Shaping an antibody against DOPA 4,5-dioxygenase

The surface this antibody Fv covers on Acinetobacter DOPA 4,5-dioxygenase is largely helical, edged by loops and a strand, with hydrophobic side chains lying beside charged ones. Every structure and every verdict on binding here comes from computation rather than measurement.

Target sequence: MDHRPDKLFLIYHLHFFFDLEETEYVHKIHEKVTNQISHLAKIFPLLLRPAGPLPKPMFMLEFSKDVMSEIILFFKQYEENYSILIHPELANEVLAHTDHSIWMGKRIPLRLEYLT

Starting antibody: VH: EVQLLESGGGLVQPGGSLRLSCAASGFTLSNYDMSWVRQAPGKGLEWVSSILRILGDTYYADSVKGRFTISRDNSKNTLYLQMNSLRAEDTAVYYCAREQQPPGTNVRYMGVWGQGTTVTVSS VL: QAVLTQPASLSASPGASASLTCTLRSGIDVHESSIYWYQQKPGSPPQYLLRYHTDSNKQQGSGVPSRFSGSKDASANAGILLISGLQSEDEADYYCMILHRGMPVFGGGTKLTVL

This is the structural model for those sequences.
């Protein structure tokens, strides 16, 4: 286990946002994600409601920094139609979701008050 | 004003090397996906290479993999294309292009182009 | 097989309409693709025109006249650029583009002549 300060940026989450009327199609996307990249990431089920800072339906991936480039490349096919948030897993969750976050596609306002 | 200015084109023999530059002004280059697109005489557009804003990841067309290297120098706000082992079929006008995203949309397109620089590979 | 196929040339009269096609390779479904269109005049770099995905998910480039519009022909697996009310300045090369595996792929281009 690495004890260096940069260890804080080892684990990342990806949130794939969508609208409820797209749910059936997003299930197909989620199946494709599961089939093609489950060796790279832990893939969570669709959540069809807001949760904490997350204002819309989404599904989540959890993955190591080491595979970040492969994850980004895979999701580039979706960025022209979907909003995708990538952030590190940090104790300071506000910074994780703001200064240290990456957006693919359209940026969505987060409910940051839920992180205090 | 947002501008891109290519330079470094010229005549080179097969097997030679050339480095193209694309000076960016009016924006911070590392905040955008950047691409090289080429056009052979009398032919269509061919995407060559991209460098992503995220992590600086690089991607190449199969026709240039292993021979060309895209890079950027953020301190000089300049994009580069190092071209090695040049072939006659690499003869083209080379454009650099910046990705553009209209505010409040997911749409991404190549919205800013340079004037191009010409590379001729001939004995 | 080429990913995108465009006819090499097309001619139309001033004031008429031109319909430029961009056919996707078998195995790539036009319904799942956003079709981007670029115009290029001689001696100039390409210029972005518009993107079409669906009627509710489309985007017109800044300053691009509304007589340029996009659509799809599902039976032909093709994107369509429609130019109505043709003007002499519309004479140009037109390229379609999609993101294939996340990276740009251009069609071969169509030379539009306005006579």

Residues are numbered sequentially along each chain, not by an antibody scheme. Each mutant is compared with the parent, the best design so far, and its mutations are dropped unless it becomes the new parent.

What happens with heavy-chain L55G, in CDR-H2? The mutant is predicted to bind far worse. The leucine rests against target M68, and with glycine the complex cannot be modelled reliably. Lost hydrophobic bulk or a floppier loop could be responsible.

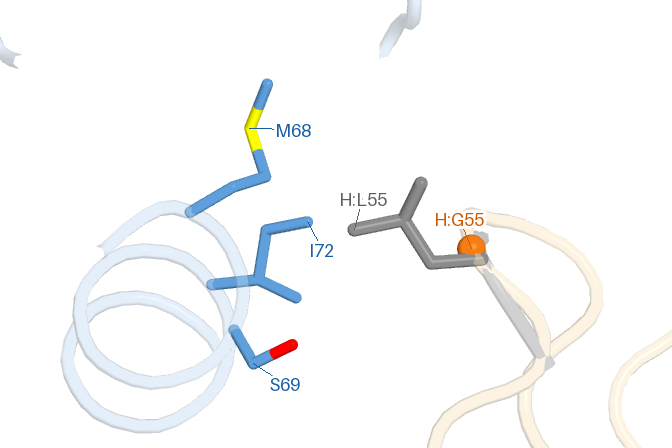
Heavy-chain L55G is overlaid on the parent's pose, with the old side chain gray, the new residue orange and target M68, S69 and I72 blue. The close-ups each come from a single predicted structure, whose polar contacts are dashed; the text counts only contacts that most of the models share.

How about heavy-chain N106Y + light-chain R51N? This is expected to be a much weaker binder. In the parent, N106 of CDR-H3 hydrogen-bonds to the backbone of target E79 and Y82, while framework R51 bonds to target N81 and the E80 backbone. The mutant has no dependable pose, and neither mutation can be blamed alone.

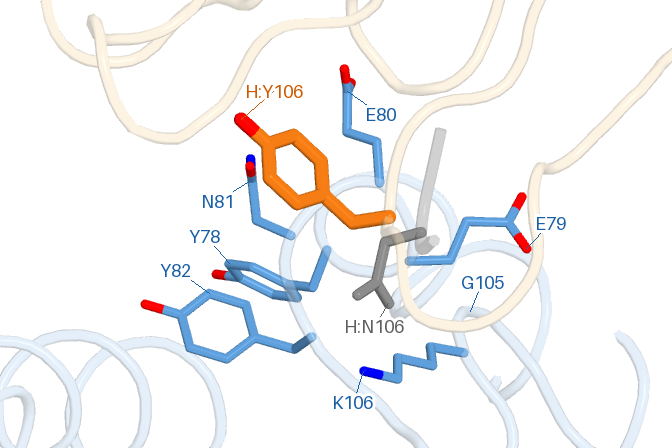
Heavy-chain N106Y is overlaid on the parent's pose among target E79, E80, N81 and Y82.

What does heavy-chain D57Y do in CDR-H2? It is predicted to be advantageous, and this mutant becomes the parent. Aspartate contacts only target S69, with a hydrogen bond; tyrosine gives up that bond but lies across M68, S69 and I72. The ring probably suits this largely hydrophobic patch. Elsewhere, heavy-chain L55 leaves target M68, and heavy-chain Y59 gains a hydrogen bond to the S69 backbone.

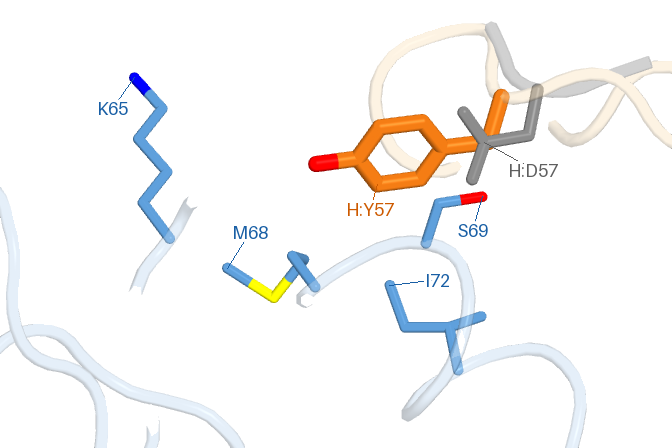
Heavy-chain D57Y is shown with target M68, S69 and I72.

And a tyrosine in CDR-L1, light-chain S34Y? The prediction is that it is severely damaging. Serine hydrogen-bonds to target E80, whereas the mutant finds no trustworthy placement. There may be too little room for a ring.

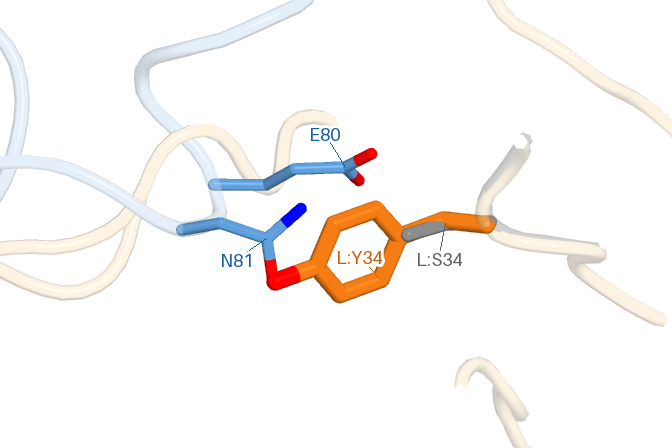
Light-chain S34Y is overlaid on the parent's pose near target E80 and N81.

What of a positive charge there, light-chain S34K? It too is predicted to bind far worse. Lysine could in principle pair with target E80, yet no reliable pose emerges. Both substitutions suggest that this position needs a small side chain.

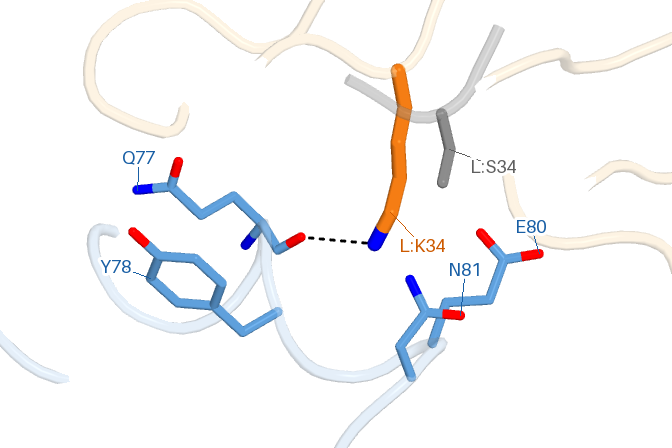
Light-chain S34K is shown with target Q77, E80 and N81.

Does light-chain H31R, in the same loop, change anything? It is predicted to be tolerated, with no real gain. Histidine and arginine each only graze target Y25, so little seems to be at stake in the exchange.

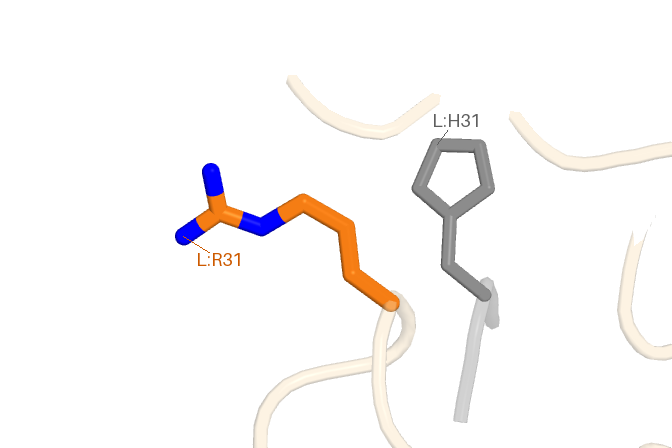
Light-chain H31R is shown with no target residue near enough to draw.

What follows from light-chain E32L, next door? The mutant is expected to be a much stronger binder and takes over as parent. Glutamate scarcely reaches target Y25 and K32, while leucine settles against Y25, plausibly because a nonpolar side chain covers an aromatic ring better. Target Y25 also gains hydrogen bonds with light-chain H53 and the light-chain H31 backbone, although heavy-chain E99 loses a salt bridge to target K76.

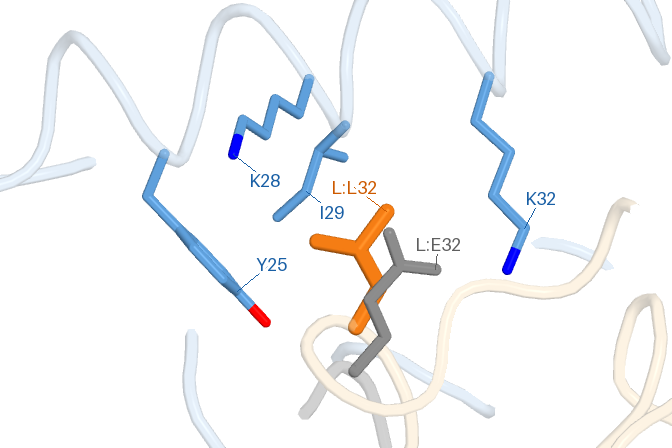
Light-chain E32L is shown with target Y25, K28, I29 and K32.

How does the framework mutation light-chain R51W fare? It is predicted to be highly damaging. In the parent, arginine forms a salt bridge with target E80 and a hydrogen bond with N81; tryptophan holds no lasting contact. The pose shifts, and heavy-chain D33 and L52 lose target K76, suggesting that the arginine helps position the whole antibody.

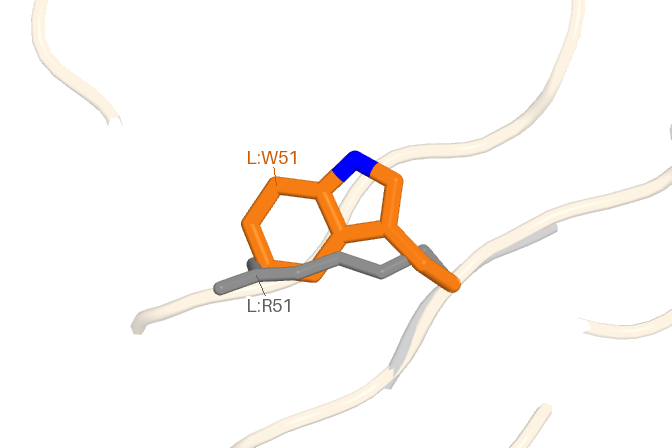
Light-chain R51W is shown with the parent overlaid on the mutant's pose and no target residue near enough to draw.

What would you expect of heavy-chain Y59F + light-chain L32Q? This mutant is predicted to bind much worse. Phenylalanine still lies against target S69 and L73 but lacks the hydroxyl to bond with the S69 backbone. Glutamine still meets target Y25 but is more polar than leucine. Either change, or both, could carry the cost.

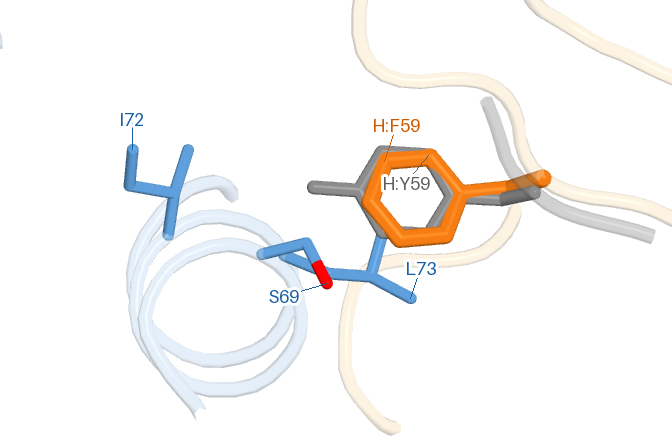
Heavy-chain Y59F is shown with target S69, I72 and L73.

Does side-chain length matter in CDR-H1, with heavy-chain D33E? This mutant is expected to bind about as well as the parent. Either acid forms a salt bridge with target K76. Heavy-chain R53 loses its bridge to target E79, and heavy-chain I54 its contact with I72, at no apparent net cost.

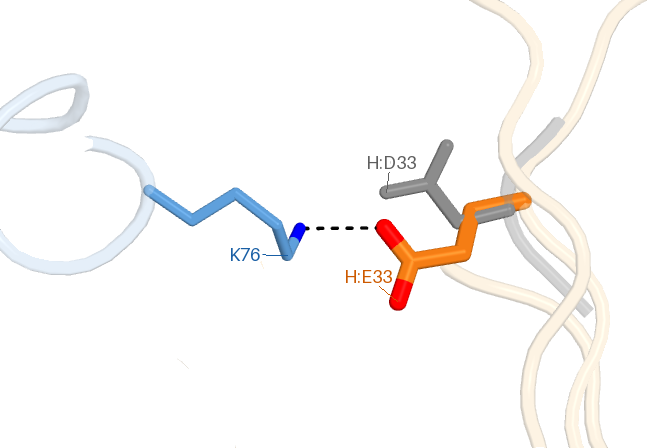
Heavy-chain D33E is shown with target K76.

Where does light-chain H31F + light-chain H53L take us? The mutant is predicted to bind better, and it is our new parent. Phenylalanine keeps the backbone hydrogen bond to target Y25 and now leans against Y25 and K28. Leucine, in CDR-L2, gives up histidine's bond to Y25 and only brushes Y25 and N81. Light-chain R101 also comes to rest on target Q36. The added aromatic packing may outweigh the lost bond, but neither mutation is tested alone.

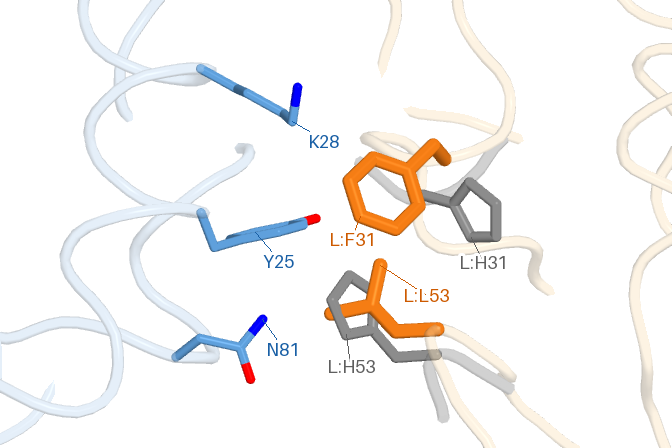
Light-chain H31F + light-chain H53L is shown with target Y25, K28 and N81.

What if we remove a side chain, with heavy-chain D33G? We expect a far weaker binder. Glycine cannot replace aspartate's pairing with target K76. Heavy-chain R53 and I54 lose the same contacts as with glutamate, which points to the K76 salt bridge as the important loss.

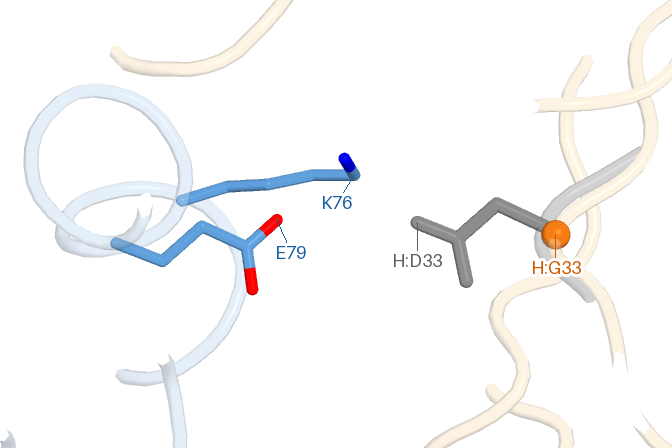
Heavy-chain D33G is shown with target K76 and E79.

How does the antibody respond to heavy-chain R53N + light-chain R51Y? The combination is predicted to be very damaging. The parent's arginines form salt bridges with target E79 and E80, respectively. Neither replacement keeps a stable contact, and the antibody sits differently. The light-chain R51W result suggests that losing the framework arginine could suffice, though we cannot separate the effects here.

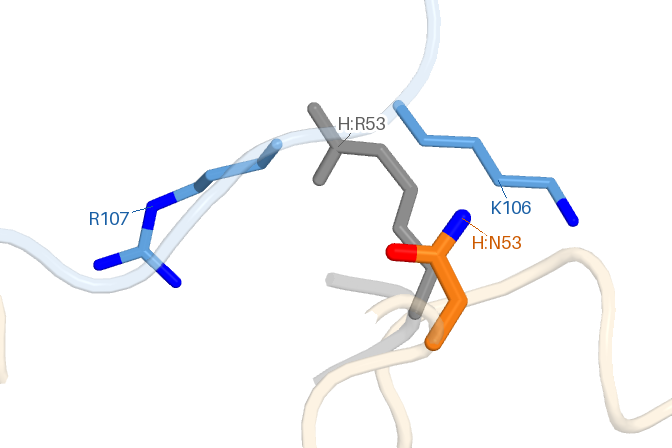
Heavy-chain R53N is shown near target K106 and R107, with the parent overlaid on the mutant's pose.

What about two mutations in CDR-H2, heavy-chain R53Y + heavy-chain Y57N? The mutant is predicted to bind worse. Position 53 trades its salt bridge with target E79 for a glancing contact with W103. Asparagine at 57 merely skims target S69 and I72, where tyrosine covers both along with M68. Either loss may contribute.

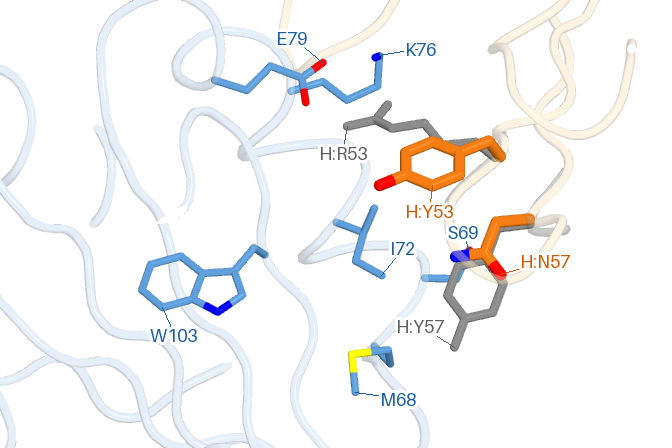
Heavy-chain R53Y + heavy-chain Y57N is shown with target M68, S69, I72, E79 and W103.

Does light-chain M103L, in CDR-L3, make a difference? Predicted binding stays about the same. Methionine and leucine both sit against target L73, which apparently accepts either hydrophobic partner.

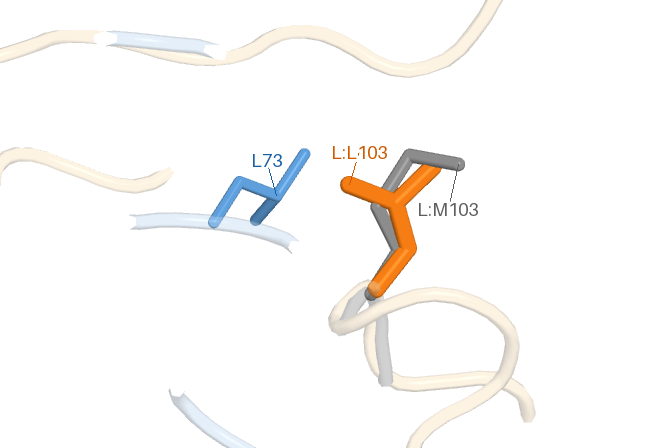
Light-chain M103L is shown with target L73.

What comes of light-chain Y36Q + light-chain R101V? The pair is predicted to be tolerated, and the parent stays. Glutamine loses tyrosine's hydrogen bond to target E80. In CDR-L3, valine meets target F74 where arginine meets target Q36, and light-chain L99 gains a contact with target K76. The changes may cancel, or each may matter little.

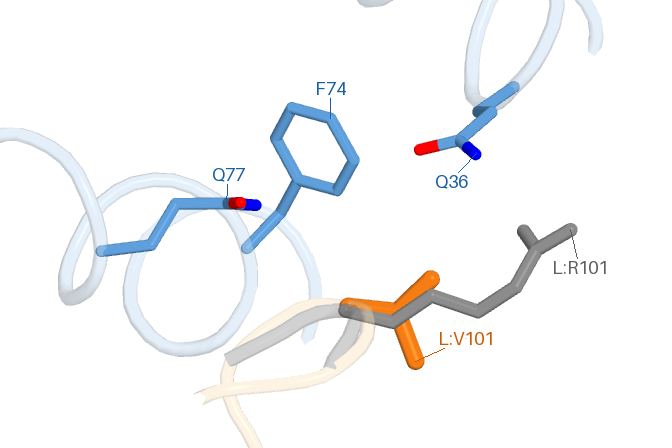
Light-chain R101V is shown with target Q36, F74 and Q77.

And heavy-chain R108K + light-chain L53V? This is expected to be a weaker binder. The CDR-H3 arginine lies against target E79 and forms a salt bridge with it; lysine, despite its charge, sustains neither contact. Valine, like leucine, hardly reaches target Y25 and N81. The lost arginine is therefore the likelier cause, though no mutant isolates it.

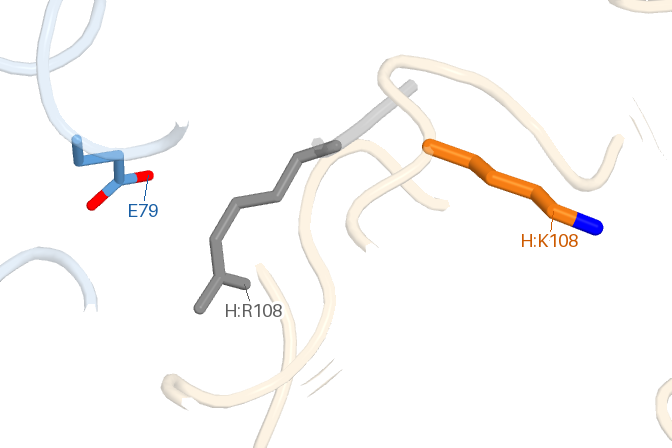
Heavy-chain R108K is shown with target E79.

The best design overall carries heavy-chain D57Y + light-chain H31F + light-chain E32L + light-chain H53L. It is predicted to bind far better than the starting antibody, and its interface is modelled with confidence.

Final antibody: VH: EVQLLESGGGLVQPGGSLRLSCAASGFTLSNYDMSWVRQAPGKGLEWVSSILRILGYTYYADSVKGRFTISRDNSKNTLYLQMNSLRAEDTAVYYCAREQQPPGTNVRYMGVWGQGTTVTVSS VL: QAVLTQPASLSASPGASASLTCTLRSGIDVFLSSIYWYQQKPGSPPQYLLRYLTDSNKQQGSGVPSRFSGSKDASANAGILLISGLQSEDEADYYCMILHRGMPVFGGGTKLTVL

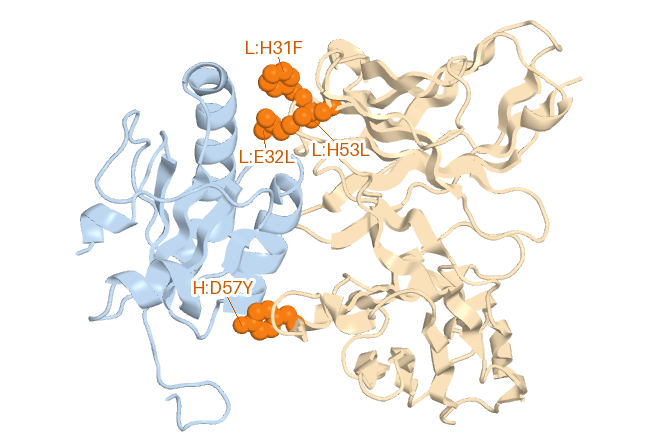
The whole final complex is shown with the target pale blue, the antibody pale orange and the side chains that differ from the start as orange spheres.

So what does this target want from a binder? The predictions favor hydrophobic cover in two places: an aromatic ring at heavy-chain 57 over target M68, S69 and I72, and leucine at light-chain 32, probably helped by phenylalanine at light-chain 31, against target Y25 and K28. They also favor partners for the target's charges: an acid at heavy-chain 33 for K76, arginine at light-chain 51 for E80, and probably arginine at heavy-chain 108 for E79. Light-chain 34 does best as a small serine bonding to target E80, while light-chain 103 accepts methionine or leucine. The predictions argue against glycine at heavy-chain 33 or 55, bulk at light-chain 34, and replacing the framework arginine at light-chain 51.